The binder covered a surface of Actinopolymorpha pyridoxamine 5'-phosphate oxidase made up of a charged helix near the N-terminus, neighboring strands with exposed nonpolar side chains, and a second helix running into a largely hydrophobic loop. The binder was a 122-residue nanobody, numbered here sequentially rather than by an antibody scheme. All structures and effects on binding were computed, and none was tested experimentally.

Target sequence: MYDALTVEVLDRSECEKYLRERLLGRVVFVDSLMLAVHPVRYAVEGNYILFRTPHGAKLRAAAQRKMLAFETDHIDPGTGHGWSVVASGYAEHVTEPYEIQRLSDMVPILWSPAEGTDLVRLFIDILQGRRYRA

Starting design, the first incumbent: QVQLVESGGGSVQPGESLRLSCQASGRISDFYLVAWYRQAPGKQRELVARIYKSGTTTYGDSAWGRFTISRDNTRNTVYLQMTSLNVEDTAVYYCNGVAQVPGDPLGFKEYWGRGTQVTVSS

This is the structural model for those sequences.
């Protein structure tokens, strides 16, 4: 059943479409010379991936100076059909009050605001993806 | 437990309209977003539309400016108004609600309805 899957390399517009279809992904960054992978809830606005972080200071500090990666996917475990997308770029803390107000409902605070309340946006510099079809 | 129940599906001809309803057993306003998805036979489920608690809406490519999501908190219902239907819109349409899991900042719980069939054929 899975033995004839085709792999297609996606163009940017196809990747952008798929990015808008999910709510959960993974941010990948360097933390003390090691790679860290954090699941995050996210949204896409313009050419940015928006998320909040439950470990804000560490991830925010890493994002201010280094390129981050973000991955999301949807693969049907029964058929193997689906897609994956990886974005790379630089992230920034969203600090302007009107931007915070405008964007907050797209990535709502899901628990106490004592941690992980800061909005971070990742500018999508490089966007790569694949689609799996039979 | 929260239940989502879709209604309004049916068989129509190309060019016609339908309005789908999603009613919650709890308060629909307690979800931070409610969405419509659809799945045609042999295809992956795809996003049609989302409405956030604030009222902000986003649409998947399949909507093509033909569909409108809206919410009526007094009727505890989210609607999908579909116009200019074509045969490619034939699918089961699912209501999806996403709510916070207390105490877990990455935690969410998704609630899914059983779906309502929309069939567009001549």
């Amino acid at each position: 059943m899975y033995d004839a899957l085709t792999v297609e390399v996606l163009d940017r517009s196809e990747c952008e479409k798929y990015l808008r279809e999910r709510l959960l992904g993974r941010v990948v960054f360097v933390d003390s010379l090691m790679l860290a992978v954090h699941p995050v809830r996210y949204a896409v606005e313009g050419n940015y991936i928006l998320f909040r972080t439950p470990h804000g200071a560490k991830l925010r500090a890493a994002a201010q100076r280094k390129m981050l990666a973000f991955e999301t996917d949807h693969i049907d475990p029964g058929t193997g059909h689906g897609w994956s997308v990886v974005a790379s770029g630089y992230a920034e803390h969203v600090t302007e009050p009107y931007e915070i107000q405008r964007l907050s409902d797209m990535v709502p605070i899901l628990w106490s605001p004592a941690e992980g309340t800061d909005l971070v946006r990742l500018f999508i510099d490089i966007l790569q993806g694949r689609r799996y079809r039979a | 437990q929260v239940q989502l129940v879709e209604s309004g599906g049916g068989s129509v001809q190309p060019g016609e309209s339908l309005r789908l309803s999603c009613q919650a057993s709890g308060r629909i306003s307690d979800f931070y977003l409610v969405a419509w998805y659809r799945q045609a036979p042999g295809k992956q489920r795809e996003l049609v539309a989302r409405i956030y608690k604030s009222g902000t809406t986003t649409y998947g490519d399949s909507a093509w400016g033909r569909f409108t999501i809206s919410r009526d908190n007094t009727r505890n219902t989210v609607y999908l108004q579909m116009t200019s239907l074509n045969v490619e819109d034939t699918a089961v349409y699912y209501c999806n609600g996403v709510a916070q899991v207390p105490g877990d900042p990455l935690g969410f719980k998704e609630y899914w309805g059983r779906g309502t069939q929309v069939t567009v054929s001549s």

## Mutant 1

Thr58Ile+Pro102Ile+Gly103Ser changed one CDR2 and two CDR3 residues, none in steady contact with the target. The mutant was expected to bind more tightly than the starting design and became the incumbent.

Ile102 packed against target Trp111, which binder Pro105 released, and Ile58 grazed target Arg20, Val44 and Met106. Added nonpolar contact may have helped, but no single substitution could be credited.

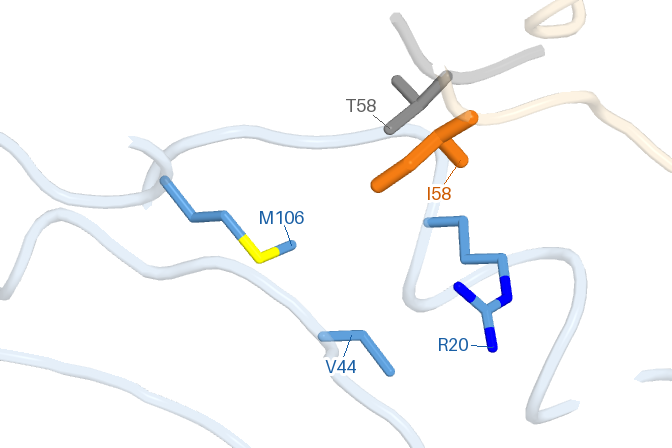
Thr58Ile is shown with the old side chain gray, the new one orange, and target Arg20, Val44 and Met106 blue. Dashes in these pictures mark polar contacts in a single prediction; a bond that most other predictions lack is treated as absent in the text.

## Mutant 2

Tyr52Leu+Leu106Tyr+Gly107Ala replaced a CDR2 ring resting on target Asp105 and Met106, a CDR3 leucine on target Leu24, and a glycine brushing target Leu110. Carrying these, the nanobody was predicted to be a far weaker binder than the incumbent. It could not be placed reliably, so no contacts explained the loss.

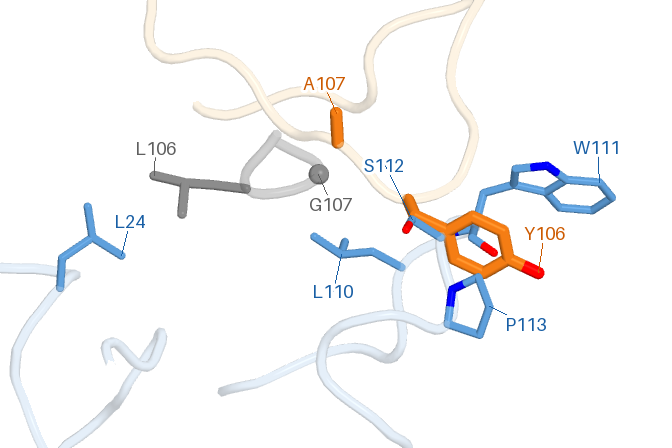
Leu106Tyr and Gly107Ala are overlaid on the incumbent's pose near target Leu24, Leu110 and Trp111.

## Mutant 3

Arg50Gly+Thr56Asp+Leu106Met altered the leucine on target Leu24 and two lightly engaged CDR2 residues: Arg50 near target Arg20, Glu21 and Leu23, and Thr56 near target Asp105. The predicted advantage went to the incumbent by a wide margin. No dependable complex emerged, leaving repulsion between Asp56 and target Asp105 a conjecture.

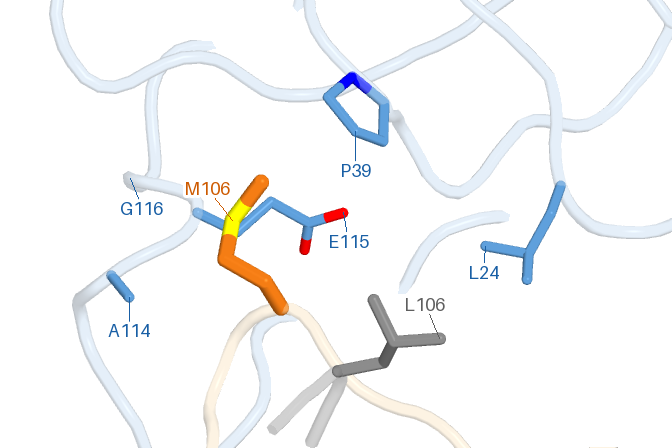
Leu106Met is overlaid on the incumbent's pose near target Leu24 and Pro39.

## Mutant 4

Ser54Lys replaced a CDR2 serine that touched and hydrogen-bonded to target Asp105. Its modeled binding was judged better than the incumbent's, and it was kept.

Lys54 still lay against Asp105 but bonded through its backbone, as binder Gly55 and Thr56 now did too. No salt bridge appeared, so the gain probably reflected a better-seated CDR2 turn.

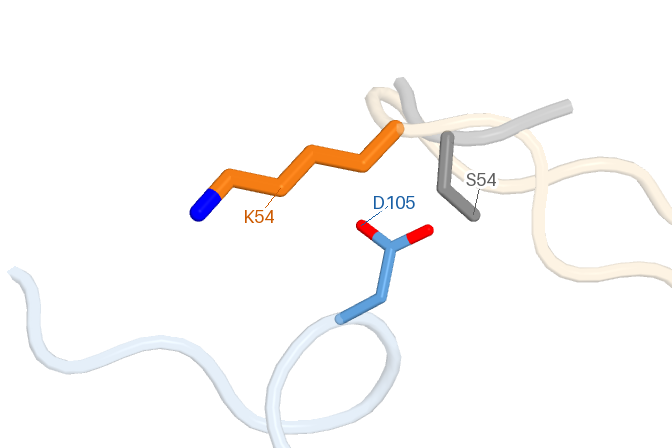
Ser54Lys is shown beside target Asp105.

## Mutant 5

Leu106Phe enlarged a CDR3 residue that by now lay on target Leu24, Pro39 and Val40. In the prediction it seemed to help binding, and it was carried forward.

Phe106 kept those partners and reached target Arg41, which also drew binder Tyr32's hydrogen bond away from target Met106. The broad ring plausibly covered this nonpolar patch more fully.

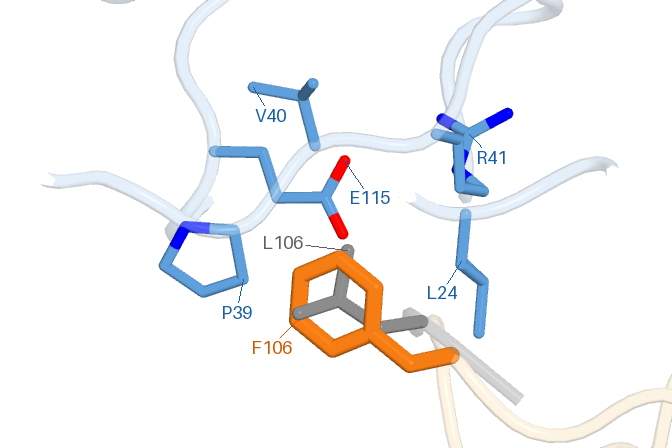
Leu106Phe is shown with target Leu24, Pro39, Val40 and Arg41.

## Mutant 6

Thr56Val changed a CDR2 threonine that rested on target Asp105 and Met106 and bonded to the aspartate through both backbone and side chain. Predicted affinity was far lower than the incumbent's.

Val56 still touched Asp105 but lost both hydrogen bonds and the Met106 contact. Valine has nearly threonine's shape, with a methyl replacing the hydroxyl, so that hydroxyl likely anchored the turn to the carboxylate.

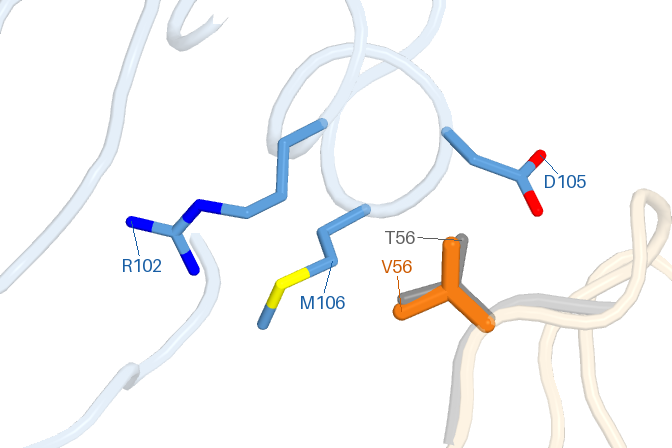
Thr56Val is shown with target Arg102, Asp105 and Met106.

## Mutant 7

Ile58Thr+Ser103Arg+Pro105Val replaced an isoleucine on target Met106, a serine without a steady partner, and a CDR3 proline skimming target Arg41, Leu110 and Glu115. The mutant was expected to bind more weakly than the incumbent.

Arg103 reached target Trp111 and Val105 settled on target Arg41 and Glu115, but Thr58 hardly met Met106 and binder Phe106 left Arg41. The lost packing, or the loss of proline's rigidity, may have outweighed the gains.

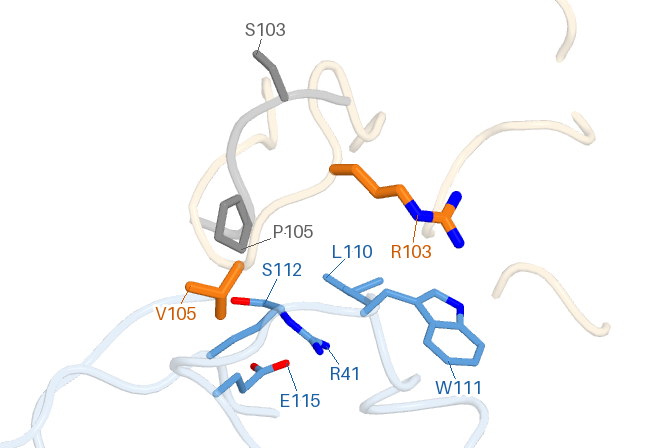
Pro105Val and Ser103Arg are shown with target Arg41, Trp111 and Glu115.

## Mutant 8

Phe31Leu+Leu33Phe+Ile102Pro changed two CDR1 residues and restored a CDR3 proline. Of the outgoing residues, only Leu33 then had a steady partner, target Leu23. With these substitutions, the nanobody was predicted to be a stronger binder and became the incumbent.

Phe33 stayed on Leu23, while Leu31 and Pro102 made no lasting contact. Binder Tyr32 shifted from target Arg41 to Met106, and binder Pro105 gained target Ser112. A larger ring or a stiffer CDR3 could have contributed, but their effects were not separated.

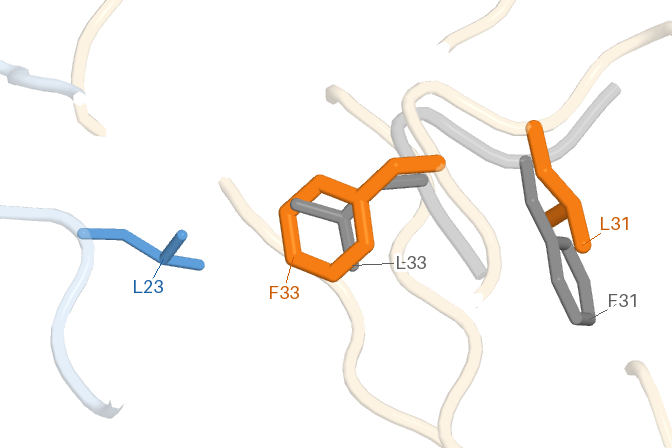
Leu33Phe and Phe31Leu are shown with target Leu23.

## Mutant 9

Phe106Arg put a charge in place of the ring on target Leu24, Pro39 and Val40. The computed comparison favored the incumbent.

Of those partners Arg106 retained only Leu24, and it sat close to target Arg22. Poorer nonpolar coverage and charge repulsion were the likely costs.

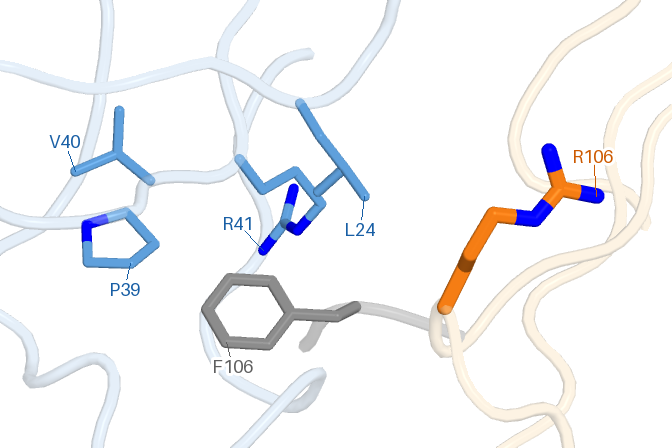
Phe106Arg is shown with target Leu24, Pro39 and Val40.

## Mutant 10

Lys53His+Thr56Ile+Phe108Met replaced a CDR2 lysine grazing target Asp105, the threonine bonded to that aspartate, and a CDR3 ring spanning target Leu23, Leu24 and Arg41. Modeled binding was judged far worse than the incumbent's.

His53 remained peripheral, and Met108 reached only Leu23. Ile56 kept its packing and backbone bond but lacked the side-chain bond. This again suggested a role for the hydroxyl, though losing the ring may also have mattered.

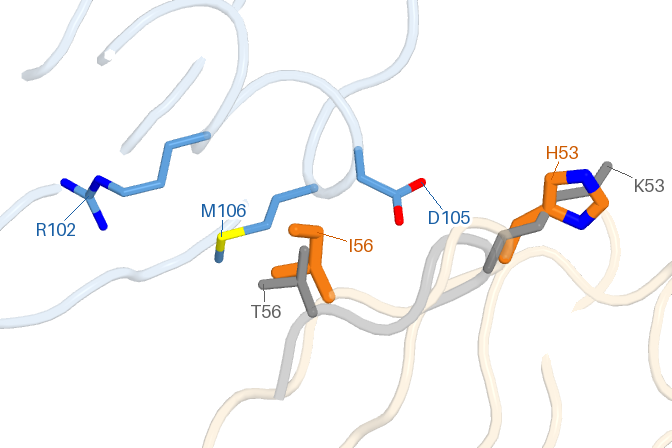
Thr56Ile and Lys53His are shown with target Asp105 and Met106.

## Mutant 11

Ser103Glu+Pro105Tyr+Phe106Asn changed three CDR3 residues. The serine had brushed target Trp111, the proline had rested on target Arg41, Ser112 and Glu115, and the ring had covered target Leu24, Pro39 and Val40. As modeled, the combination seemed to hurt binding relative to the incumbent.

Glu103 found no steady partner, Tyr105 made only glancing contacts, and Asn106 held just Leu24. The loop probably fitted less closely.

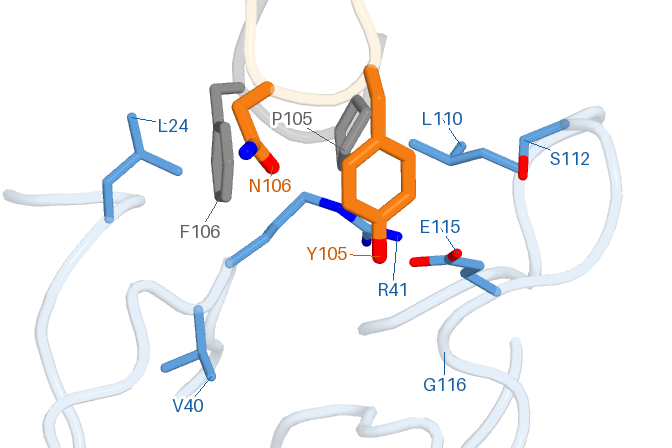
Pro105Tyr and Phe106Asn are shown with target Leu24, Arg41 and Glu115.

## Mutant 12

Tyr32His+Ser103Gly+Phe106Leu altered the same serine and phenylalanine, plus a CDR1 tyrosine that lay on target Met106 and Pro108 and bonded to the methionine's backbone. Predicted affinity was similar, and the incumbent stayed.

His32 and Leu106 reproduced their predecessors' contacts, while Gly103 had none. Binder Gln100 and Gly107 gained hydrogen bonds to target Arg41, perhaps offsetting the return to leucine, which alone had fared worse than phenylalanine.

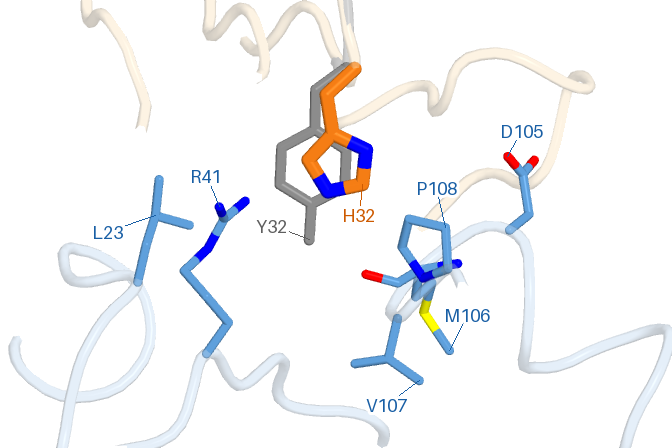
Tyr32His is shown with target Met106 and Pro108.

## Mutant 13

Tyr52Arg+Phe106Trp+Phe108Asn replaced three rings: one on target Asp105 and Met106, one on target Leu24, Pro39 and Val40, and one on target Leu23, Leu24 and Arg41. The mutant was expected to bind far more weakly than the incumbent. With no credible binding arrangement to inspect, lost aromatic packing was only a possible cause.

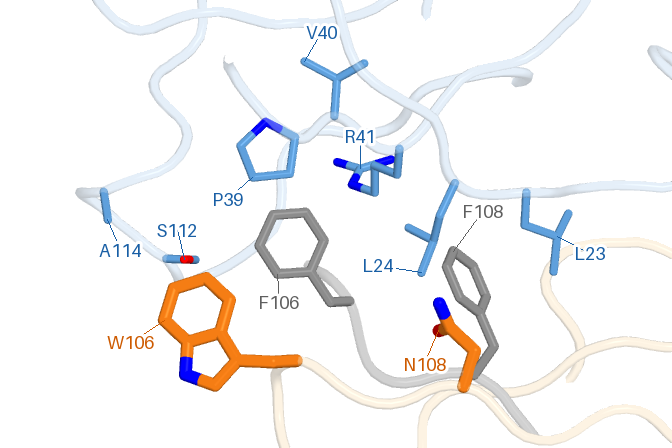
Phe106Trp and Phe108Asn are overlaid on the incumbent's pose near target Leu23, Leu24 and Arg41.

## Mutant 14

Tyr32Lys+Tyr52Arg+Val98Trp made both tyrosines on target Met106 basic and enlarged a CDR3 valine touching target Leu23. So substituted, the nanobody was predicted to be a much weaker binder than the incumbent. Its position was unresolved, so contacts could not show whether charge or crowding was responsible.

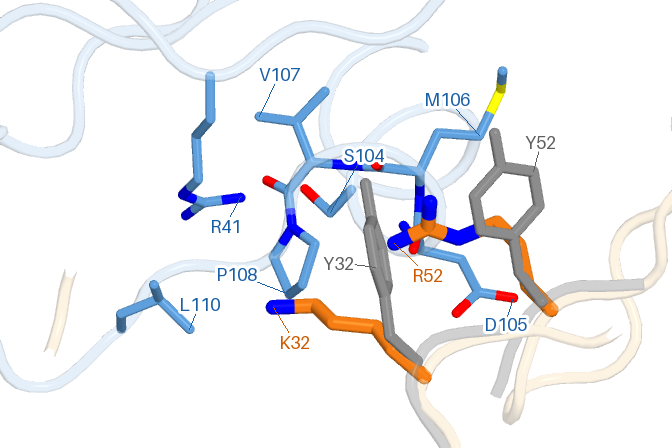
Tyr52Arg and Tyr32Lys are overlaid on the incumbent's pose near target Asp105, Met106 and Pro108.

## Mutant 15

Arg50Ser shortened a CDR2 arginine that hydrogen-bonded to the backbone of target Arg20. The incumbent held the predicted advantage.

Ser50 made no steady contact, and binder Tyr32 and Thr56 lost their packing against target Met106. Arginine's long reach may have steadied the neighboring loops as well as supplying a bond.

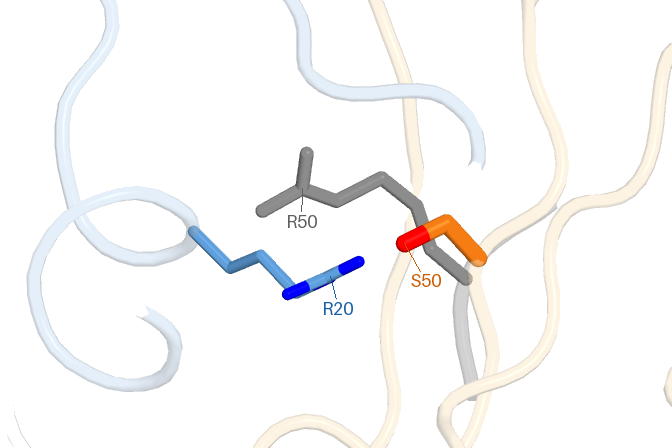
Arg50Ser is shown with target Arg20.

## Mutant 16

Tyr32Phe+Arg50Gly+Pro105Leu replaced the residues bonded to the backbones of target Met106 and Arg20, plus the proline on target Arg41, Ser112 and Glu115. Computed binding was judged much worse than the incumbent's.

Phe32 kept its packing without the bond, Gly50 had no steady partner, and Leu105 moved to target Leu110. Binder Phe33 also left target Leu23. These losses probably compounded.

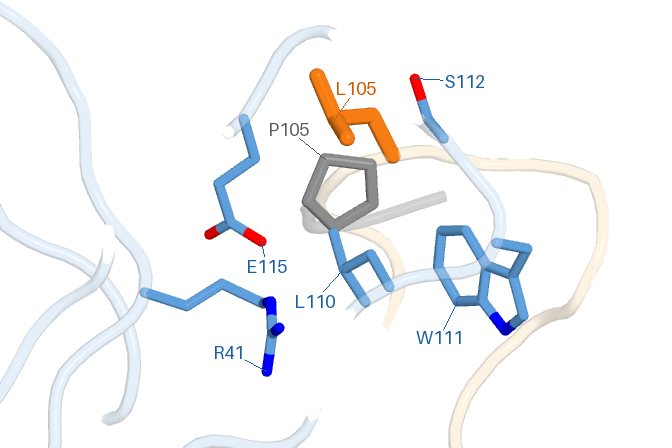
Pro105Leu is shown with target Arg41, Leu110 and Ser112.

## What the predictions favored

Mutant 8 was the best design, predicted to bind far better than the start. It carried Phe31Leu+Leu33Phe+Ser54Lys+Thr58Ile+Gly103Ser+Leu106Phe. Its confidently modeled interface included framework salt bridges from Arg45 to target Glu21 and from Glu46 to target Lys17.

Final sequence: QVQLVESGGGSVQPGESLRLSCQASGRISDLYFVAWYRQAPGKQRELVARIYKKGTTIYGDSAWGRFTISRDNTRNTVYLQMTSLNVEDTAVYYCNGVAQVPSDPFGFKEYWGRGTQVTVSS

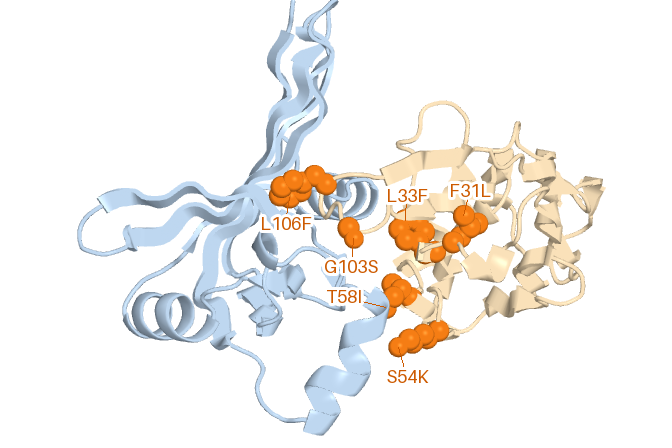
The final complex is shown with the target pale blue, the binder pale orange, and side chains differing from the start as orange spheres.

Single substitutions gave the clearest guidance. The predictions favored a CDR2 turn gripping target Asp105 through the backbone of Lys54, Gly55 and Thr56 and through the threonine's hydroxyl. They also favored Arg50 reaching the backbone of target Arg20, and Phe106 covering target Leu24, Pro39 and Val40.

Combined substitutions suggested, less firmly, rings at binder positions 33 and 108 over target Leu23, Tyr52 against target Met106, a hydrogen-bonding ring at binder position 32, and proline at binder position 105. The binder changes to avoid, according to the predictions, were removing the hydroxyl at 56, shortening Arg50, and placing a charged or small polar side chain at 106.